# A nanobody against a Sphingomonas MliC family protein

The starting design was a 119-residue nanobody, modelled against a MliC family protein from an unclassified Sphingomonas. Every complex described here was computed, and every binding outcome is a prediction drawn from those models rather than a measurement.

Target sequence: MIELALFLAAFAPSSFDCAKASSNAQRLVCGDAGLAAMDVEVDRLFKLALRDRALRPATSAQLRAVQRGWIKGRDDCWKADDLRRCVLANYAQRIHQLRQGYANARSQDGKGRSLGPFAYRCAGLGALVGATFINTGPGAVWIEWADKGMALPQARSASGARYAGTQTDSGYVFWIKGRSATLQRPGQRGLTCTQDETG

Starting nanobody: QVQLVESGGGLVQAGGSLRLSCTASGRTSNISFNAWFRQAPGKEREFLATVFWYNGKTYYMDSVKGRFTISRDKGKNTVYLQMDSLKPEDTAVYYCTAQVIGVRGEQYWGQGTQVTVSS

Here is the predicted structure of the unmutated complex.
Amino acid sequence: MIELALFLAAFAPSSFDCAKASSNAQRLVCGDAGLAAMDVEVDRLFKLALRDRALRPATSAQLRAVQRGWIKGRDDCWKADDLRRCVLANYAQRIHQLRQGYANARSQDGKGRSLGPFAYRCAGLGALVGATFINTGPGAVWIEWADKGMALPQARSASGARYAGTQTDSGYVFWIKGRSATLQRPGQRGLTCTQDETG
Amino acid sequence: QVQLVESGGGLVQAGGSLRLSCTASGRTSNISFNAWFRQAPGKEREFLATVFWYNGKTYYMDSVKGRFTISRDKGKNTVYLQMDSLKPEDTAVYYCTAQVIGVRGEQYWGQGTQVTVSS
Repeated sequence: MIELALFLAAFAPSSFDCAKASSNAQRLVCGDAGLAAMDVEVDRLFKLALRDRALRPATSAQLRAVQRGWIKGRDDCWKADDLRRCVLANYAQRIHQLRQGYANARSQDGKGRSLGPFAYRCAGLGALVGATFINTGPGAVWIEWADKGMALPQARSASGARYAGTQTDSGYVFWIKGRSATLQRPGQRGLTCTQDETG
Repeated sequence: QVQLVESGGGLVQAGGSLRLSCTASGRTSNISFNAWFRQAPGKEREFLATVFWYNGKTYYMDSVKGRFTISRDKGKNTVYLQMDSLKPEDTAVYYCTAQVIGVRGEQYWGQGTQVTVSS
């Protein structure tokens, strides 16, 4: 009788059946409430994008093909030096891509856990910074400009929302205070950024 | 605004190769990804491939995987479609697209370039 209660494991809520998880990435998601919440957000955004009655068939095919490839890419994270960091980055990137590429994915944000993308103009940077914020506890941001793209986990801060990279992204910081932000790049002076309405 | 111009189309014999180019101009600094589509006479438009700018990651439809390669040259604001082992059924107008970072989210389209593969 006691041993039966010891075998009941609680899975984090996700878009797929965790009892059938078949990859290291899927098992990690099932055991991590923050990643599971990101998985649910990807599924929500994807379904909203597909339900757009104005979506042309070829664009629907693109959406489905990229989603299939993205799932494989996430499930290939076992090849990375840090499985969790790879999975987190893949989810943050996909949330950003769905929100950026499909207007209907942004249509019901009151029911979701992501916002953006927002465009920031950073002084001295030759490109806009696109940012998508994810509040799935703990939070993250996907930032992207020119040929750069990365997920920054939320870090402690006295004010605003601070996102700081780890490992190969160490030294990147994106720190939001109202409509202003600071972008720090490794070994460089921090840039002052403001939201850009044209983006 | 982003403007896209395709080039490199033409007539080629079956089994041959072509490389299409798509050059972007205007507000190109925040292109997120490019894609190629095609439309044969009397058929629906078909997605072929996409490439993401920040890391060069690519995605293909199964119908062209292994024969077509999408790539980019960041310095020239140009994306390419290398098409090998061409078949008569590849005859179509080929379009490139770009997604730009922003709240609008819709892809910009070029005017297309004709590819004709003779048997």

Residues are numbered sequentially along each chain, without an antibody numbering scheme. The nanobody's framework residues Phe37, Arg45 and Phe47 lay along a target helix, covering Ala58, Ala61, Gln62 and Ala65. CDR2 continued across the target's Val66 and Gly69 toward Gln93 and Glu144. CDR1 reached the target loop carrying Leu128, while CDR3 hydrogen-bonded to the target's Gln62, Gln100 and Arg106.

## Tyrosine 54 to serine

In CDR2, Tyr54 hydrogen-bonded to the target's Gln93 and rested against Trp142, Glu144, Lys148 and Gly149. Its mutation to serine was predicted to improve binding greatly, and the variant became the running best.

Ser54 kept the Gln93 bond and touched Glu144. The binder's Asn55 also gained a bond to Gln93, although its Gln99 no longer leaned on the target's Gln100. A smaller side chain probably let the loop settle more comfortably.

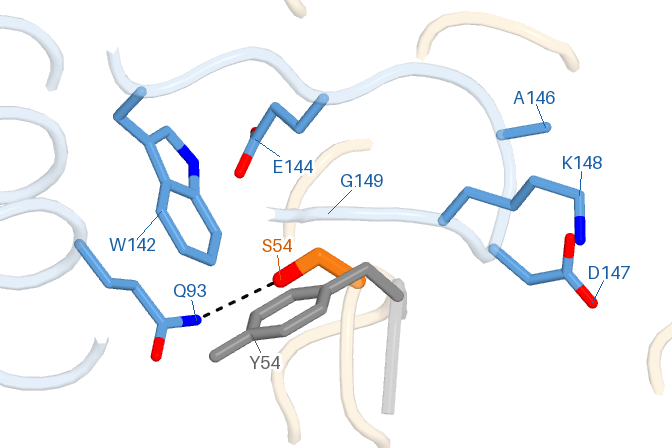
Tyrosine 54 to serine near the target's Gln93, Trp142 and Glu144, with the old side chain gray, the new one orange and target residues blue. Only one of the repeated predictions is pictured each time, with dashes for its possible hydrogen bonds; some don't hold up in repeat predictions, and the text doesn't count them.

## Serine 32 to arginine and glutamine 107 to glutamate

Ser32 in CDR1 hydrogen-bonded to the target's Gln100, and Gln107 in CDR3 to its Gln62. Together, the mutations were predicted to destabilize the complex and were dropped.

Arg32 formed a salt bridge with the target's Glu144, touched Trp145 and bonded to the Ala146 backbone, while Glu107 made no lasting contact. The new interactions may not have repaid the two original hydrogen bonds, but neither mutation can be blamed alone.

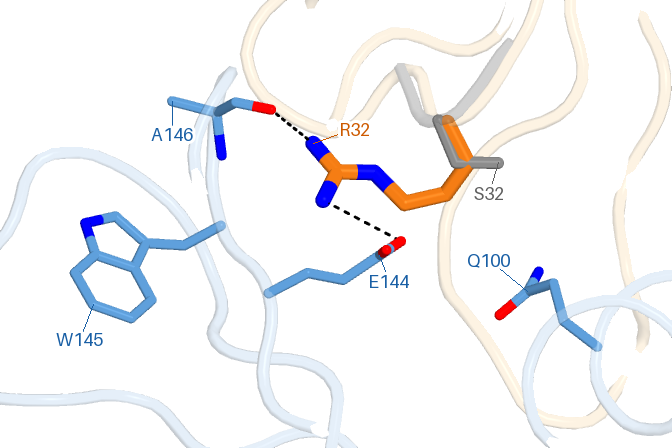
Serine 32 to arginine, with the target's Gln100, Glu144, Trp145 and Ala146.

## Threonine 50 to phenylalanine

Thr50 in CDR2 only grazed the target's Gln62 and Val66. With phenylalanine there, the nanobody was predicted to bind far worse, so threonine stayed.

The ring reached Val66, but the binder's Phe52 lost its own contact with that residue. Despite some gains elsewhere, the bonds from Ser32 to the target's Gln100 and from Ser54 to its Gln93 also disappeared. The added bulk seemingly displaced well-seated neighbours.

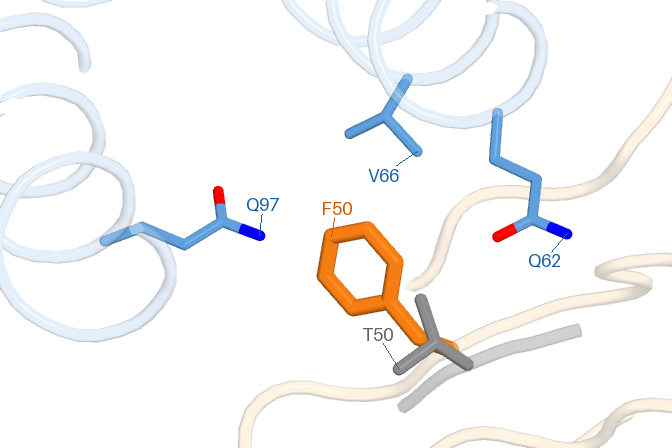
Threonine 50 to phenylalanine, with the target's Gln62, Val66 and Gln97.

## Tyrosine 59 to arginine

Tyr59 in CDR2 lay against the target's helical Val66 and Gly69. Arginine was expected to reduce affinity sharply and was not kept.

The variant could not be placed reliably on the target. Glycine leaves a flat spot on a helix, which plausibly suits an aromatic ring better than a flexible, charged chain.

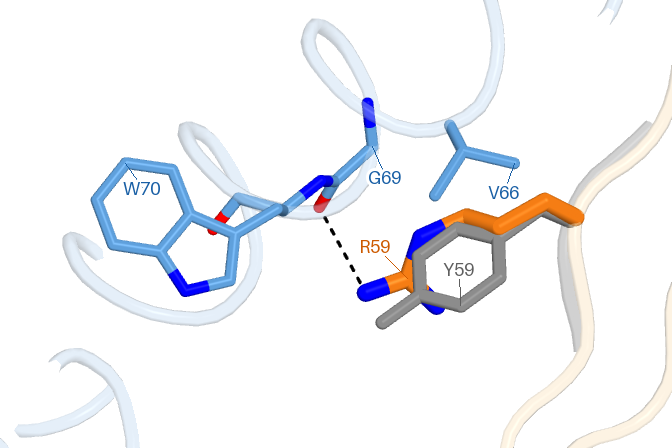
Tyrosine 59 to arginine, with the target's Val66, Gly69 and Trp70.

## Serine 54 to asparagine

Ser54 bonded to the target's Gln93 and touched Glu144. Asparagine was predicted to impair binding, leaving the running best unchanged.

Asn54 preserved the Gln93 bond but leaned on Lys148 instead of Glu144. Tyrosine had also reached Lys148, suggesting that extending in that direction brought no benefit.

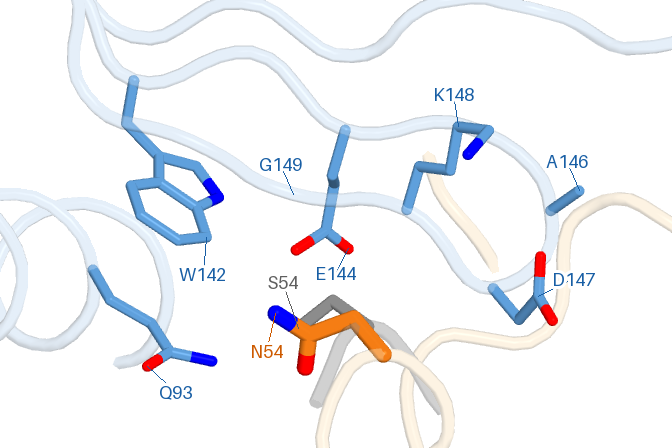
Serine 54 to asparagine, with the target's Gln93, Glu144 and Lys148.

## Asparagine 30 to aspartate

Asn30 in CDR1 sat against the target's Leu128 and hydrogen-bonded to its backbone. The mutation to aspartate was predicted to stabilize the complex, and this variant became the running best.

Asp30 made the same contacts. The binder's Arg27 was no longer close to the target's like-charged Arg121, while Ser29 lost a bond to the target's Gly126 backbone. Relief of repulsion may have helped, and a carboxylate is a good acceptor for a backbone NH, but the contacts leave the cause uncertain.

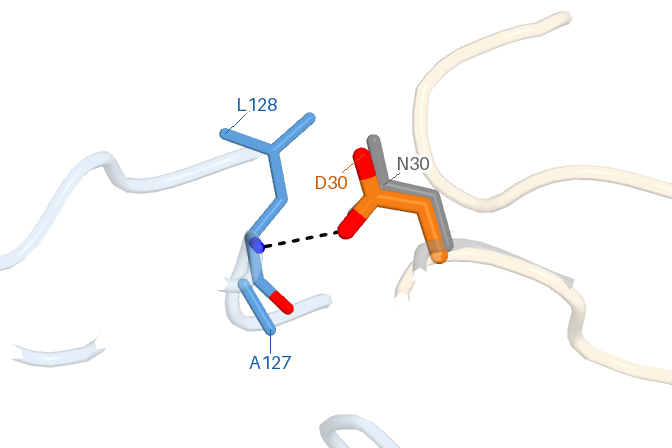
Asparagine 30 to aspartate, with the target's Ala127 and Leu128.

## Serine 32 to glutamine and tyrosine 59 to aspartate

Ser32 now bonded to the target's Gln100 and Glu144, and Tyr59 still covered Val66 and Gly69. The double variant was predicted to bind much worse and was set aside.

No dependable arrangement of the complex emerged. Glutamine may have crowded a short hydrogen-bonding site, and aspartate put charge against a nonpolar patch, but their effects could not be separated.

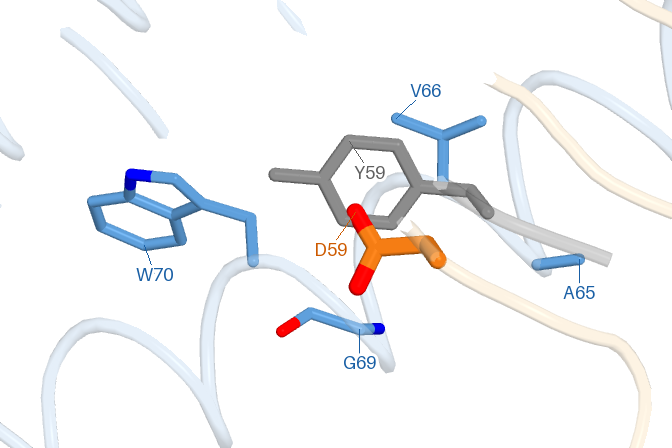
Tyrosine 59 to aspartate, with the target's Ala65, Val66, Gly69 and Trp70.

## Aspartate 30 to leucine

Asp30 touched the target's Leu128 and bonded to its backbone. Leucine was predicted to destabilize the complex severely, so aspartate remained.

The modelling gave no trustworthy binding position. Although leucine might seem a natural partner for Leu128, its side chain cannot form the hydrogen bond that asparagine and aspartate both supplied. That bond probably anchored CDR1.

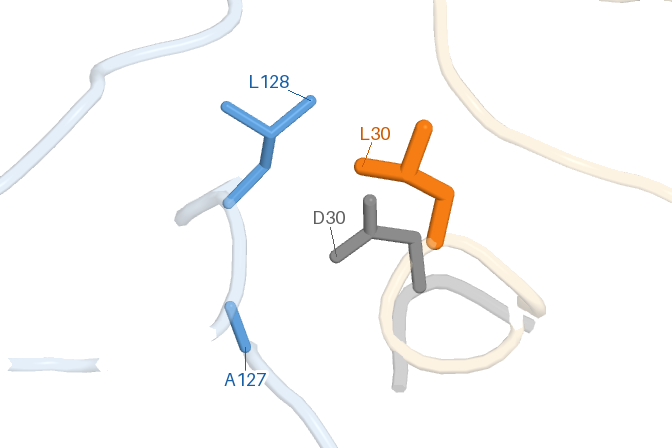
Aspartate 30 to leucine, laid onto the earlier design's pose beside the target's Ala127 and Leu128.

## Serine 54 to histidine

Ser54 still had Gln93 and Glu144 as its target partners. Histidine was expected to reduce affinity and was not carried forward.

His54 kept the Gln93 bond and recovered tyrosine's contacts with Trp142, Lys148 and Gly149. The binder's Arg104 also gained a bond to the target's Pro117 backbone. Yet serine had now outperformed three larger residues that all bonded to Gln93, suggesting that small size mattered more here than broad contact.

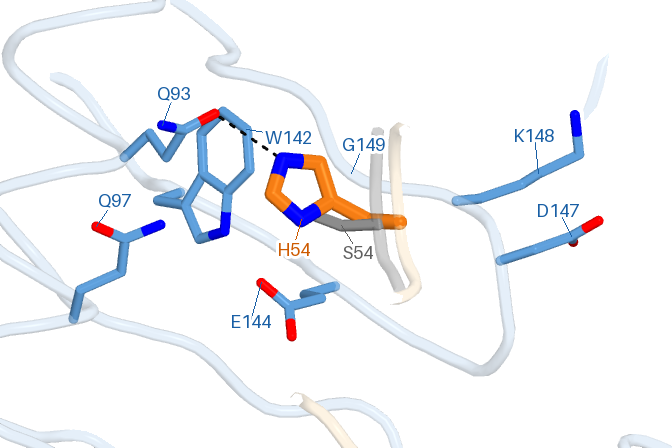
Serine 54 to histidine, with the target's Gln93, Trp142, Glu144 and Lys148.

## Serine 29 to aspartate

Ser29 in CDR1 rested against the target's Ala127. Aspartate was predicted to leave binding essentially unchanged, and serine was retained.

Asp29 only brushed the target's Gly126, Ala127 and Ala146. The position probably lay at the rim of the interface, where a charge could remain in water.

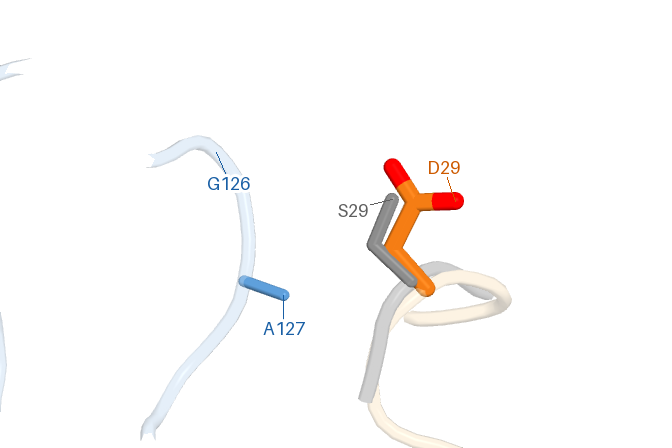
Serine 29 to aspartate, with the target's Gly126 and Ala127.

## Tyrosine 59 to proline and arginine 104 to glutamine

Tyr59 covered the target's Val66 and Gly69, while Arg104 in CDR3 lay against the target's Arg106 despite their like charges. The pair of mutations was predicted to impair binding heavily and was discarded.

Gln104 removed that repulsion and hydrogen-bonded to Arg106 and the Pro117 backbone. Pro59 touched Val66 but no longer Gly69, and proline can distort a strand. The earlier arginine variant makes the loss of Tyr59 the likelier cause, though neither of these mutations was tested alone.

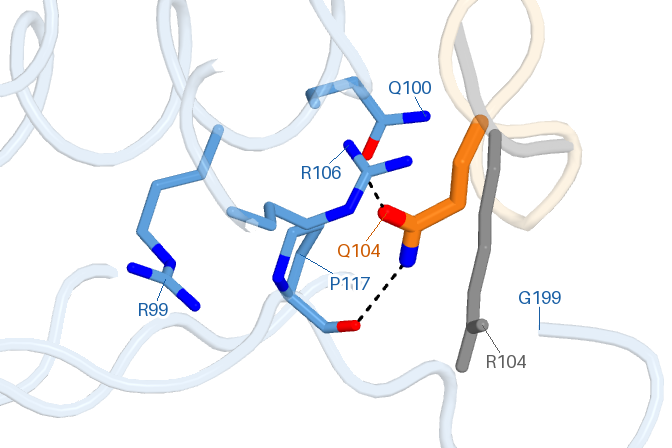
Arginine 104 to glutamine, with the target's Gln100, Arg106 and Pro117.

## Serine 32 to leucine

Ser32 hydrogen-bonded to the target's Gln100 and Glu144. A large drop in affinity was expected with leucine, and the running best stood.

The variant had no well-defined placement on the target. Leucine removed the hydroxyl and added nonpolar bulk between polar groups. Every larger residue tried here had belonged to a poorer variant, consistent with limited room, although only leucine was tested singly.

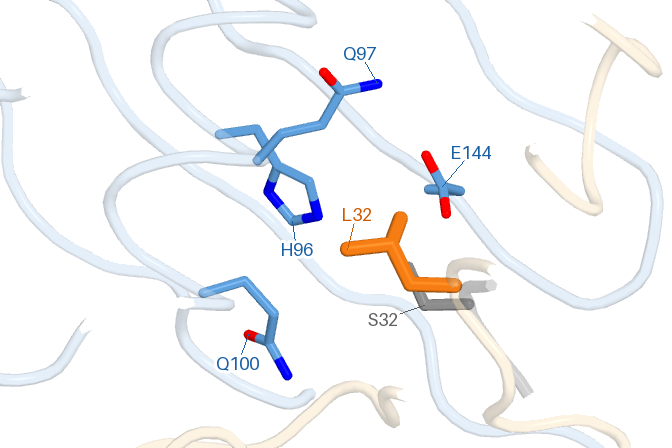
Serine 32 to leucine, with the target's His96, Gln97, Gln100 and Glu144.

## Isoleucine 101 to serine

Ile101 in CDR3 pressed against the target's strand residue Glu144. Serine was predicted to destabilize the complex markedly, so isoleucine was kept.

Ser101 hardly reached the target's Gln100 and Glu144, and the binder's Ser29 lost contact with Ala127. Isoleucine probably filled space beside the glutamate's hydrocarbon stem that serine left empty.

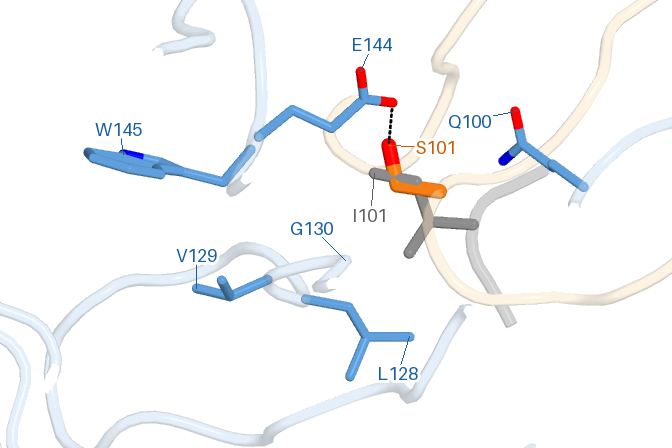
Isoleucine 101 to serine, with the target's Gln100, Leu128 and Glu144.

## Phenylalanine 33 to serine and tryptophan 53 to arginine

Phe33 in CDR1 skimmed the target's Gln62, and Trp53 in CDR2 made only slight contact with its Ala146 and Asp147. This variant was predicted to bind better and became the running best.

Ser33 had no persistent target contact. Arg53 settled against Ala146 and Asp147, bonding to the backbone of the first and forming a salt bridge with the second. The binder's Arg72 replaced Lys74 as another salt-bridge partner of Asp147. Its Val100 and Val103 gained backbone bonds to the target's Gln100, which Ser32 released. Charge pairing at Asp147 is a plausible explanation, but the credit belongs to both mutations together.

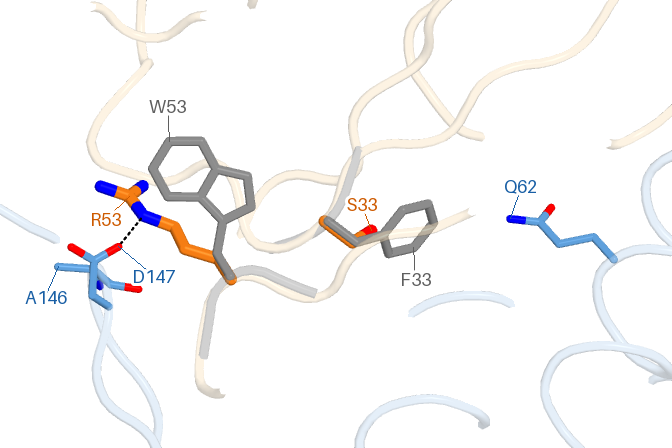
Tryptophan 53 to arginine and phenylalanine 33 to serine, with the target's Gln62, Ala146 and Asp147.

## Arginine 104 to lysine

Arg104 touched the target's Arg106 and Pro117 and bonded to the Pro117 backbone. Lysine was predicted to bind about equally well and was not adopted.

Lys104 kept both contacts and the like-charge pairing but lost the hydrogen bond. The binder's Val103 also lost its bond to the target's Gln100, while Ser54 regained contact with Glu144. Either long, basic side chain apparently sufficed.

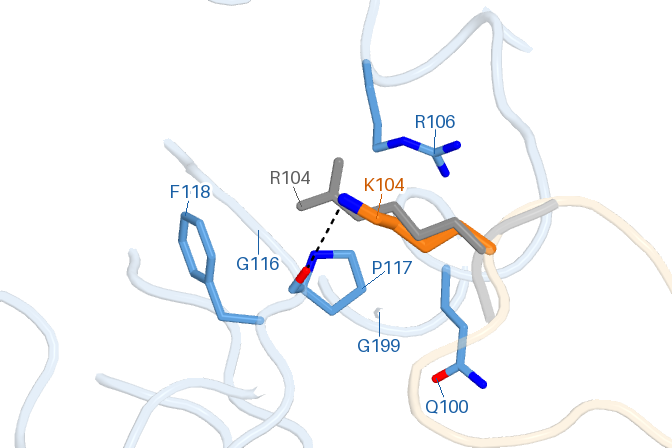
Arginine 104 to lysine, with the target's Arg106 and Pro117.

## What the target asks of a binder

The best design overall combined tyrosine 54 to serine, asparagine 30 to aspartate, phenylalanine 33 to serine and tryptophan 53 to arginine. It was predicted to bind far better than the start, with a confidently modelled interface.

Final nanobody: QVQLVESGGGLVQAGGSLRLSCTASGRTSDISSNAWFRQAPGKEREFLATVFRSNGKTYYMDSVKGRFTISRDKGKNTVYLQMDSLKPEDTAVYYCTAQVIGVRGEQYWGQGTQVTVSS

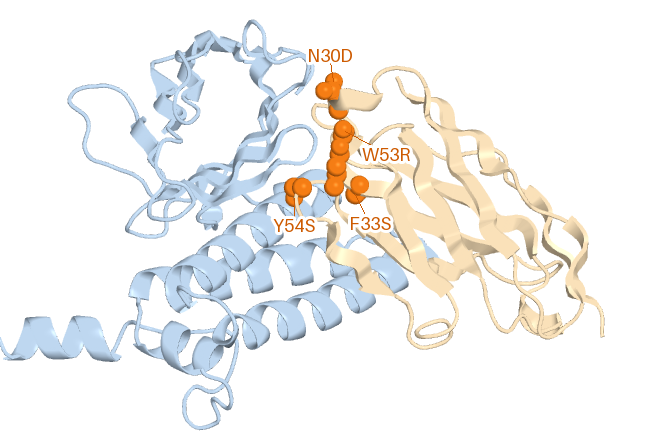
The whole final complex, with the target pale blue, the binder pale orange and side chains that differ from the start as orange spheres.

The predictions favor a binder that keeps aromatic Tyr59 over the target's Val66 and Gly69, and bulky, nonpolar Ile101 beside its Glu144. Phe37, Phe47 and Phe52 also covered the target's helices, but were never varied. Polar sites favor short side chains: aspartate at binder position 30 for the target's Leu128 backbone, and serine at 54 for its Gln93. The target's Asp147 appears to welcome arginine at 53, tested only alongside serine at 33.

The modelled changes to avoid are added bulk at binder positions 32, 50 and 54, a nonpolar residue at 30, a small polar one at 101, and loss of the ring at 59. Positions 29 and 104 each tolerated the one substitution tried there alone.